User: The target is a bacterial CSD domain-containing protein.

Target sequence: MQGKVKMFNQEKGYGFITLEDGRDVFFHYSQLMMEGFKTIDADAKVEFELVETERGLQAHNIVKL

Starting nanobody, numbered sequentially along the chain: DVQLVESGGGLVQPGGSLRLSCAASGRISSDYVMGWFRQAPGKEREFIGAIPLEDGITYYALSEYGRFTISRDNSKNTLYLQMNSLRPEDTAVYYCAALDVAEFWDLDAELYWGQGTLVTVSS

Computed backbone of the complex, before any changes:
């Protein structure tokens, strides 16, 4: 699944990815797949796994493209 | 701690609209996410959508896209659920919920819950 980072709140460790259909998907910083300090800029293009949870859609295993 | 009180439930005809409110009080802050769930008779509680209070970005369950809109009053700790084009299968007890955003992703963390408000969609 591909999308674009809408925002990332580094202080609180969460963000949203906008899907191609316009839906926004929540992610926790721990799902950013990078070594070192986990951060990502708005508008970054990403690939991820879309997971449906009891608290809505979440993006897992996020890789910057 | 956090206290949540839902209101606005009632009987509505199919195709109608209804707006639910959730008043939050206690130790609620911009660090929280507030959201709506519902539980229909004989079904498990299901997520509708949520909004982190600092950033205001709403997100919704896959199954409920398009008919329901979550909003809040920035000057109050009040969350709204606008429900349009209601169907008999929307009959449920609707719950407001809240949790610190740092814990929201953790499915084992317990949410604060309101007592619920009943919505019945029937002709």
């Amino acid at each position: 699944m591909q999308g674009k980072v809408k925002m990332f709140n580094q202080e609180k460790g969460y963000g949203f990815i906008t899907l191609e259909d316009g839906r926004d998907v929540f992610f926790h910083y721990s799902q950013l797949m990078m070594e070192g300090f986990k951060t990502i800029d708005a508008d970054a293009k990403v690939e991820f796994e879309l997971v449906e949870t009891e608290r809505g859609l979440q993006a897992h295993n996020i890789v910057k493209l | 701690d956090v206290q949540l009180v839902e209101s606005g439930g009632g009987l509505v005809q199919p195709g109608g609209s209804l707006r639910l409110s959730c008043a939050a009080s206690g130790r609620i802050s911009s660090d929280y996410v507030m959201g709506w769930f519902r539980q229909a008779p004989g079904k498990e509680r299901e997520f509708i959508g949520a909004i982190p209070l600092e950033d205001g970005i709403t997100y919704y369950a896959l199954s409920e896209y398009g008919r329901f809109t979550i909003s809040r009053d920035n000057s109050k700790n009040t969350l709204y659920l606008q429900m349009n084009s209601l169907r008999p299968e929307d009959t449920a007890v609707y719950y407001c919920a809240a949790l610190d955003v740092a814990e929201f992703w953790d499915l084992d963390a317990e949410l604060y819950w309101g007592q619920g408000t009943l919505v019945t969609v029937s002709s």

All structures and changes in binding here are predictions, not measurements.

In the binder's CDR2, D55 rests against target M7 and hydrogen-bonds to N9 and Y14. Classify the effect of D55E on binding as increased, decreased, or unchanged.

Model: Unchanged, as predicted. E55 keeps those contacts and also leans on target Y14, so there seems to be room for a longer acid. The starting design remains the template, the best design so far, on which each variant is built.

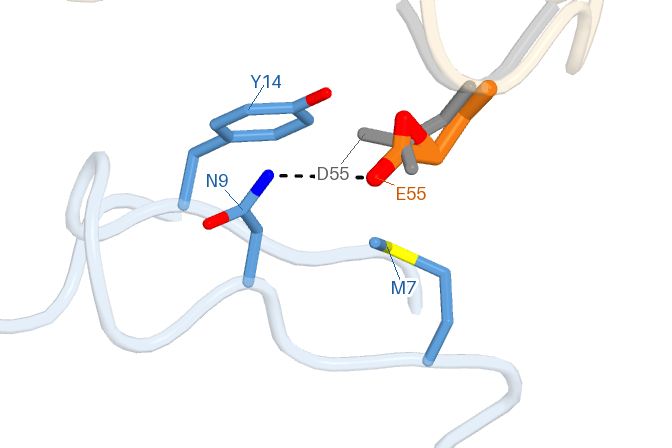
D55E, with the old side chain in gray, the new one in orange, and target M7, N9 and Y14 in blue. Throughout, dashed lines are the polar contacts of just the one model drawn; the description keeps to bonds found in a majority of the models.

User: Consider S30Q in CDR1, where the serine has a backbone hydrogen bond with target K12. Does it raise, lower, or preserve binding?

Model: It is predicted to preserve it. Q30 makes no lasting contact with the target, which suggests that the bond contributes little.

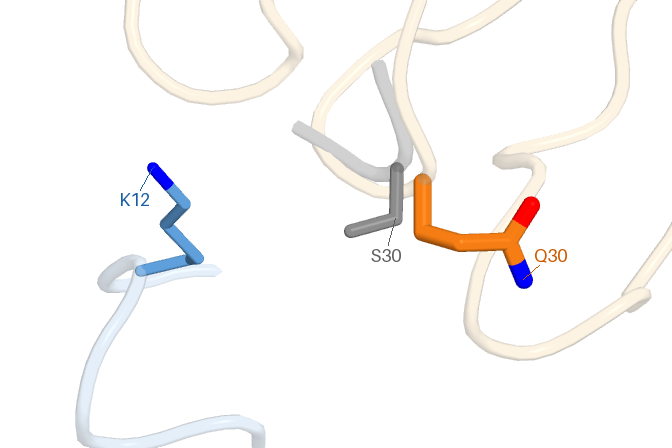
S30Q beside target K12.

User: Binder D31 in CDR1 and E54 in CDR2 each form a salt bridge with target K12. Assess whether D31Q+E54W is likely to gain or lose affinity.

Model: It is predicted to lose affinity. The variant cannot be placed reliably on the target, so its contacts are unknown. Removing the acids around the lysine is a plausible cause, as is the bulk of tryptophan, but neither edit can be blamed alone.

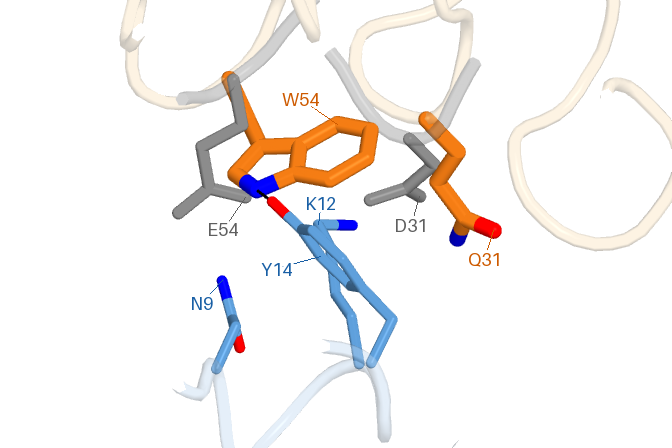
D31Q+E54W with target N9, K12 and Y14.

User: P52 in CDR2 sits against target Y14 and F16. Following P52N, how does the binder compare with the template?

Model: It is expected to bind comparably. N52 touches both rings and hydrogen-bonds to target Y14. However, binder D55 loses its own bond to that tyrosine, and binder D55 and I57 both leave target M7, so gains and losses may cancel.

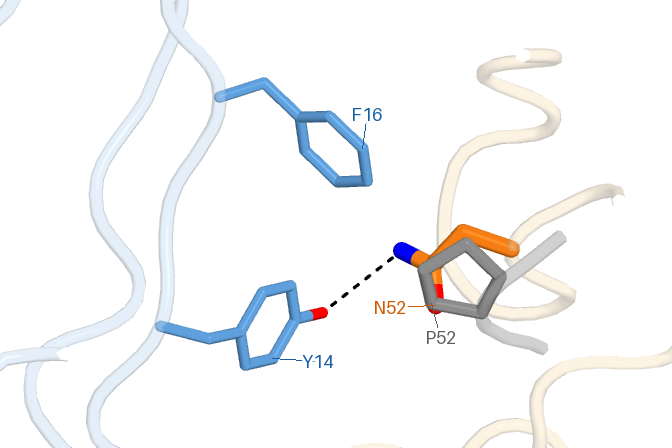
P52N with target Y14 and F16.

User: A109 in CDR3 has a backbone hydrogen bond with target R55. Would A109W hurt how this binder sticks?

Model: No, the prediction shows no real effect. W109 keeps the bond and adds no contact of its own, though some contacts rearrange elsewhere. A bond made through the backbone probably depends little on the side chain.

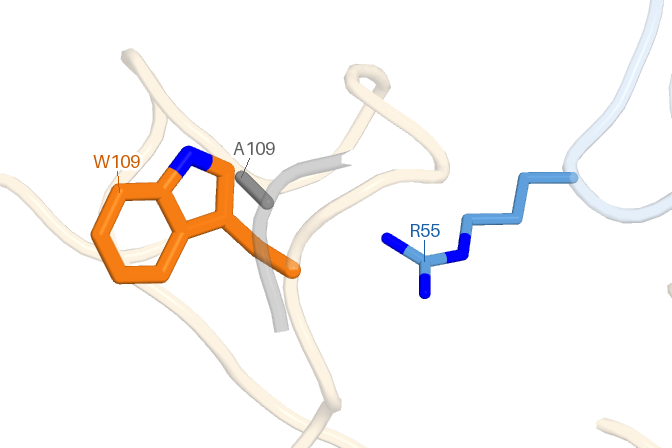
A109W beside target R55.

User: I57 in CDR2 lies against target K6, M7, F16 and D24. Classify the effect of I57V on binding as increased, decreased, or unchanged.

Model: Unchanged in the model. The shorter valine still reaches target F16 and D24 but not K6 or M7, so those last contacts appear dispensable.

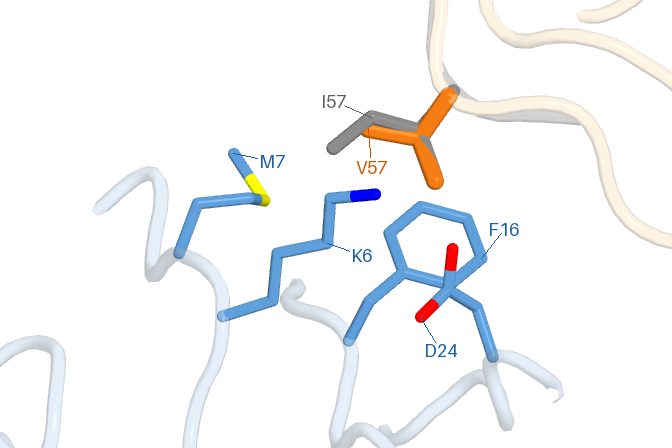
I57V among target K6, M7, F16 and D24.

User: Consider F104W in CDR3, where the phenylalanine presses on target R55 and has a backbone hydrogen bond with it. Does the edit raise, lower, or preserve binding?

Model: It raises predicted binding. W104 holds target R55 in the same ways and also reaches F26. The larger ring system probably buries more surface by spanning the arginine and the exposed aromatic ring. F104W joins the template.

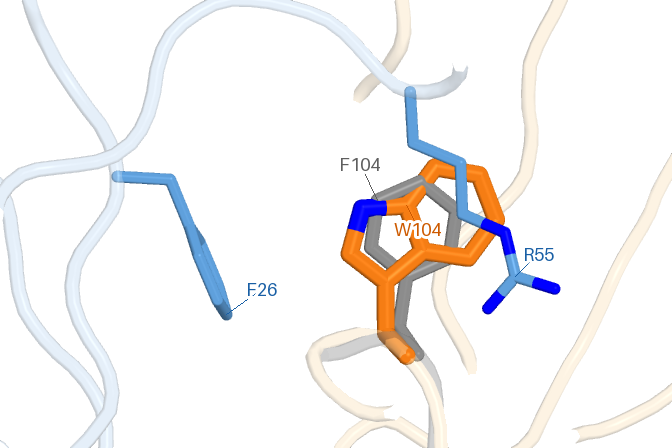
F104W with target F26 and R55.

User: Binder D55 contacts target M7, N9 and Y14, while W105 in CDR3 touches and hydrogen-bonds to target H28. Is D55E+W105Y likely to gain or lose affinity?

Model: Likely neither; computed affinity holds. E55 lies against target M7 and Y14, hydrogen-bonding only to N9. Y105 stays against target H28 without the hydrogen bond. The retained packing may be enough to maintain binding. Neither edit is carried forward from this variant.

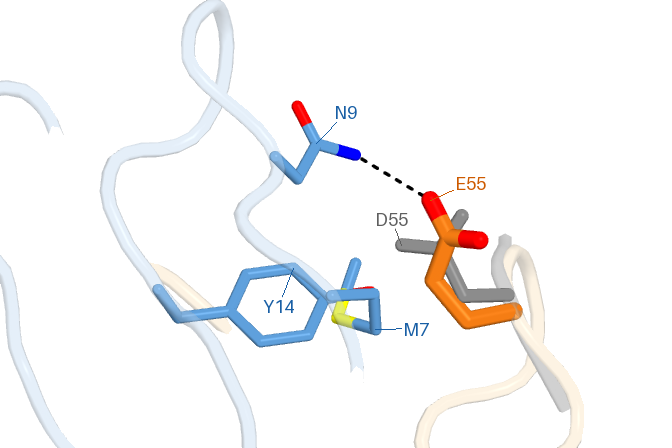
The D55E edit with target M7, N9 and Y14.

User: Y59 in CDR2 rests on target F16 and F26 and hydrogen-bonds to the backbone of target R55. Following Y59R, how does binding compare with the template?

Model: It is predicted to be worse. R59 finds no stable partner, and the binder shifts on the target. Binder D55 loses its contacts with target M7 and N9, while binder E54 picks up a bond to N9. A flexible, charged arginine probably cannot replace a ring that both covers the aromatic patch and positions a hydroxyl for bonding.

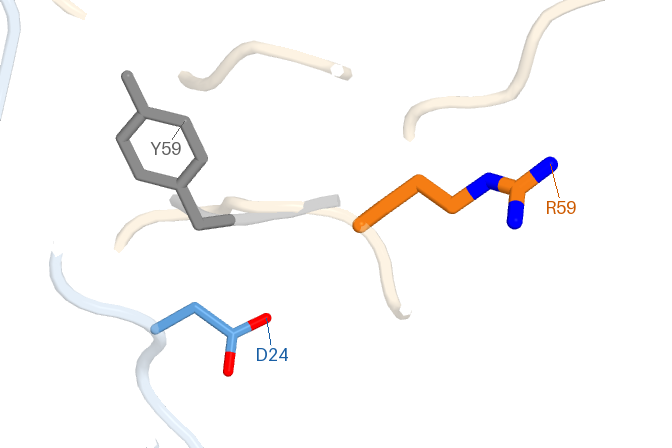
Y59R near target D24, with the old binder laid onto the new pose.

User: Binder W105 touches and hydrogen-bonds to target H28. Would W105Y on its own hurt binding?

Model: No, little effect is expected. Y105 still touches target H28, and now contacts target Q31 and hydrogen-bonds there instead. This looks like an even exchange between polar aromatic side chains, and the template keeps W105.

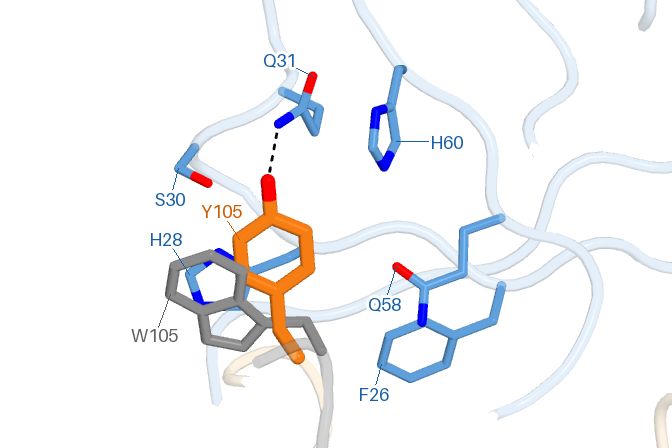
W105Y with surrounding target residues, including F26, H28 and Q31.

User: In the current template, binder S30 only grazes target K12. Classify the effect of S30Y on binding as increased, decreased, or unchanged.

Model: Predicted to be unchanged. Y30 does not settle on the target, so its ring presumably has nothing to cover. Elsewhere, binder E54 gains a hydrogen bond to target N9 and is no longer close to the like-charged target E11, without evident benefit.

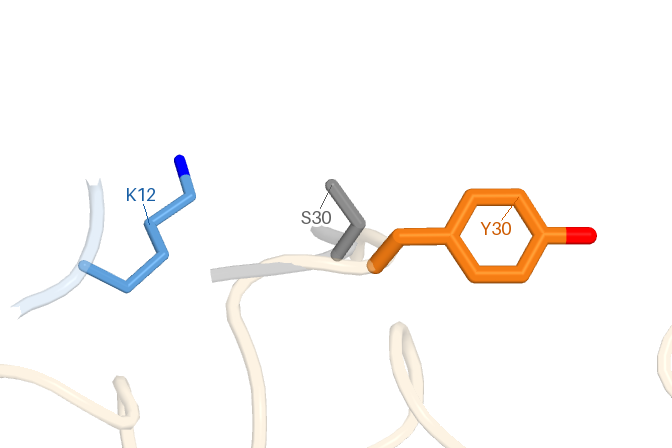
S30Y beside target K12.

User: Consider S30L, replacing that same serine at the edge of target K12. Does it raise, lower, or preserve binding?

Model: It preserves modelled binding. L30 also lacks a persistent contact, and target N9 trades its hydrogen bond with binder D55 for one with binder E54. Position 30 seems too peripheral for a hydrophobic side chain to help.

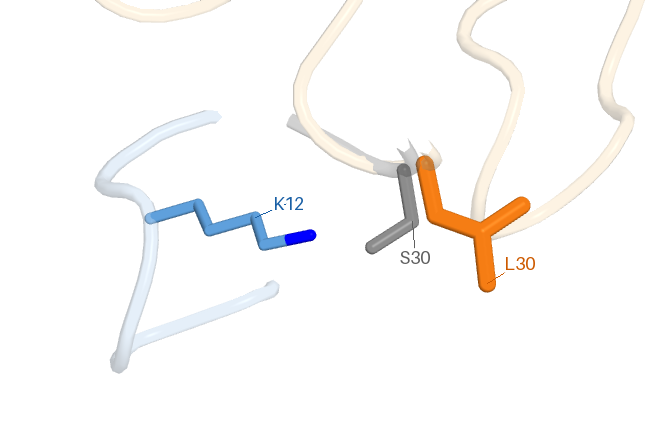
S30L beside target K12.

User: Binder P52 sits against target Y14 and F16, and A102 in CDR3 just brushes target H28. Assess whether P52Y+A102D is likely to gain or lose affinity.

Model: It is expected to lose affinity. Y52 touches target Y14, F16 and now F26, while D102 only skims target K12. CDR3 gains other contacts, but binder D55 leaves target M7 and binder I57 leaves target K6. The tyrosine may crowd CDR2, or the aspartate may shed water without finding a good partner. The contacts do not settle which edit is responsible.

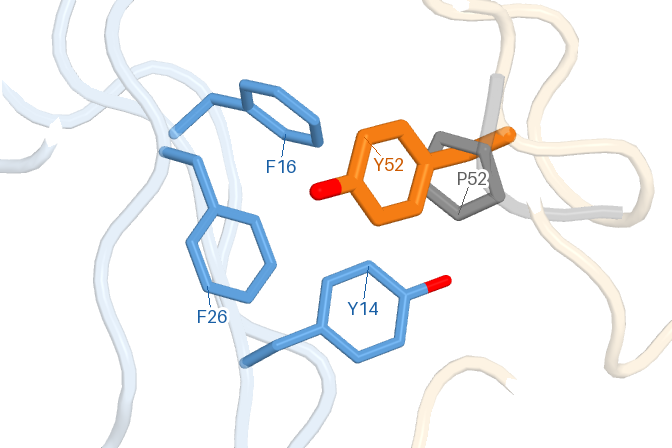
The P52Y edit with target Y14, F16 and F26.

User: Binder S30 makes only glancing contact with target K12. Following S30E, how does the binder compare with the template?

Model: It binds comparably in the prediction. Despite its opposite charge, E30 forms no lasting salt bridge with target K12, perhaps because it stays exposed to water. Binder E54 again gains a bond to target N9.

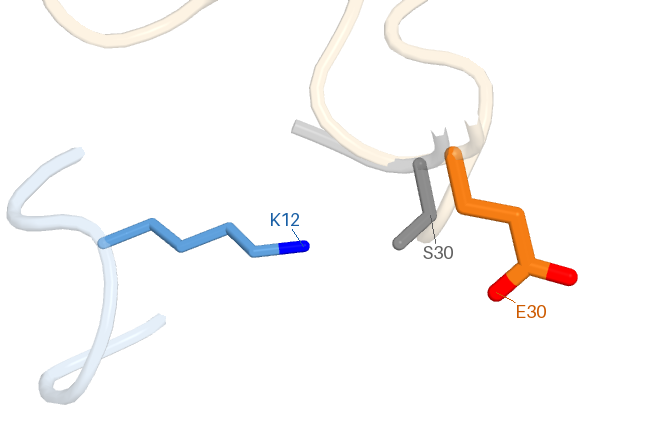
S30E beside target K12.

User: Binder A102 scarcely reaches target H28. Would A102R hurt how this binder sticks?

Model: No, it is actually predicted to help. R102 lies against target K12. Binder E54 takes over the bond to target N9 from binder D55 and is clear of target E11, while D55 now leans on target Y14.

The long arginine side chain may add enough packing to outweigh having a lysine as its neighbor. That is uncertain, and similar changes at binder E54 occur in neutral variants, so they hardly explain the gain alone. A102R joins F104W in the template.

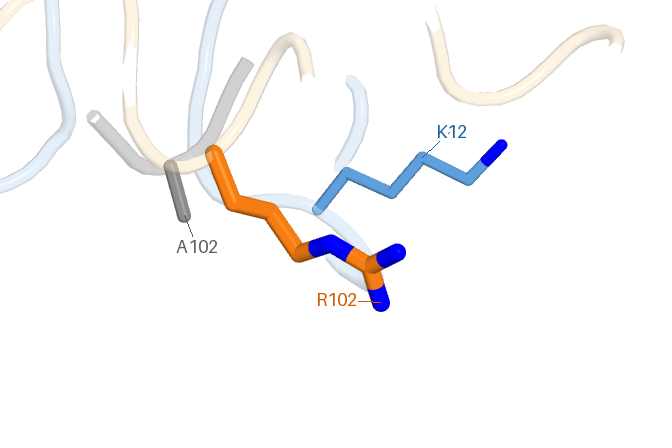
A102R beside target K12.

User: E103 in CDR3 has only marginal contact with target R55. Classify the effect of E103L on binding as increased, decreased, or unchanged.

Model: Computed binding is unchanged. L103 likewise only grazes target R55, suggesting that the acid supplies no important charge pairing.

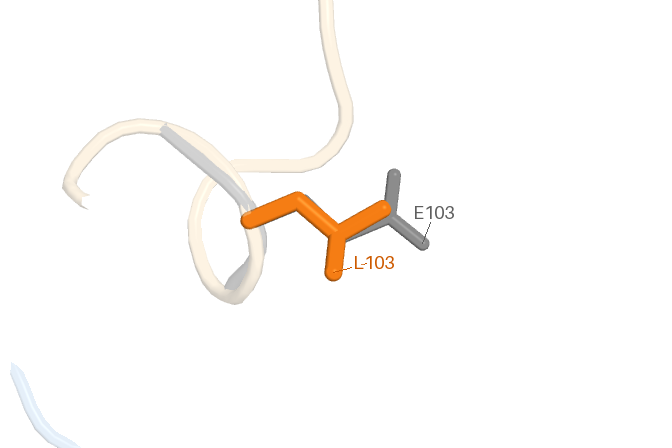
E103L, with no target residue close enough to be drawn.

User: Consider P52A+W105Y. Binder P52 rests on target Y14 and F16, and binder W105 touches and hydrogen-bonds to target H28. Does the pair raise, lower, or preserve binding?

Model: It raises it, according to the prediction, and both edits enter the template. A52 touches only target F16, Y105 touches target H28 without the hydrogen bond, and the charge of binder R102 now sits close to that of target K12.

These contacts do not explain the gain. W105Y alone is neutral on the earlier template, which hints that replacing proline lets CDR2 settle better. But P52A is never tried alone and R102 is now present, so the credit belongs to the pair.

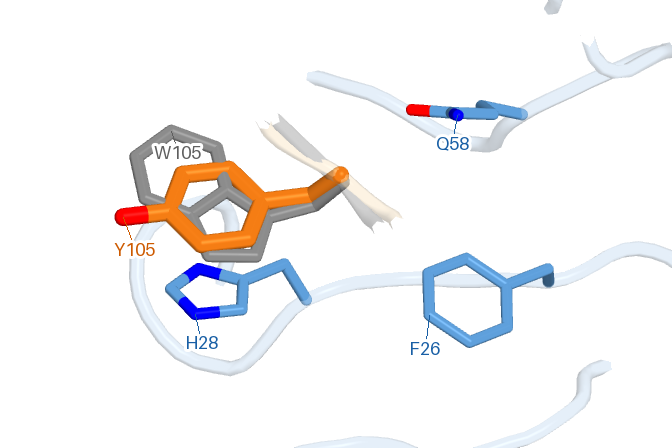
The W105Y edit with target F26, H28 and Q58.

User: Which design is best overall?

Model: The design with P52A+A102R+F104W+W105Y. It is predicted to bind far better than the starting nanobody, and its interface is modelled with confidence.

Final sequence: DVQLVESGGGLVQPGGSLRLSCAASGRISSDYVMGWFRQAPGKEREFIGAIALEDGITYYALSEYGRFTISRDNSKNTLYLQMNSLRPEDTAVYYCAALDVREWYDLDAELYWGQGTLVTVSS

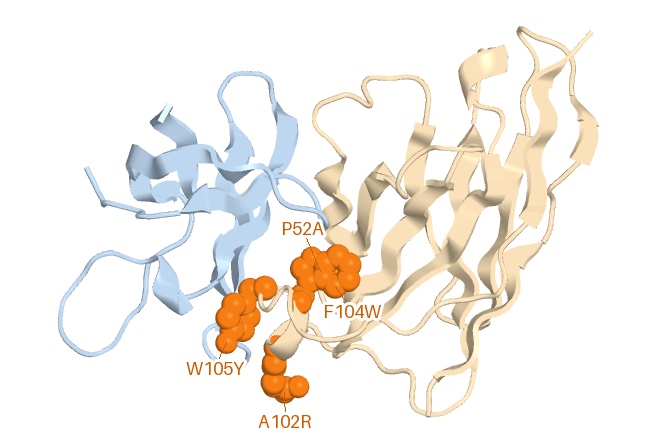
The whole final complex, with the target pale blue, the binder pale orange, and side chains that differ from the start as orange spheres.

User: What does this target want from a binder?

Model: The predictions favor covering the target's aromatic patch of Y14, F16 and F26 with rings and nonpolar side chains. Binder Y59 and W104 supply the rings, supported by A52, I57 and V101. Tryptophan does better than phenylalanine at 104, valine suffices at 57, and either tryptophan or tyrosine at 105 can sit against target H28.

Target R55 is another focus. Binder F47, W104, L107 and L111 surround it, while binder positions 104, 106 and 109 hold it through backbone hydrogen bonds. Around target K12, the predictions favor keeping the binder's acidic pair D31 and E54, together with arginine at 102. Either acid works at binder position 55, beside target N9 and Y14.

The changes to avoid, on these predictions, are Y59R, D31Q+E54W and P52Y+A102D. The substitutions tried at binder positions 30, 103 and 109 bring no expected gain, probably because their side chains engage the target so little.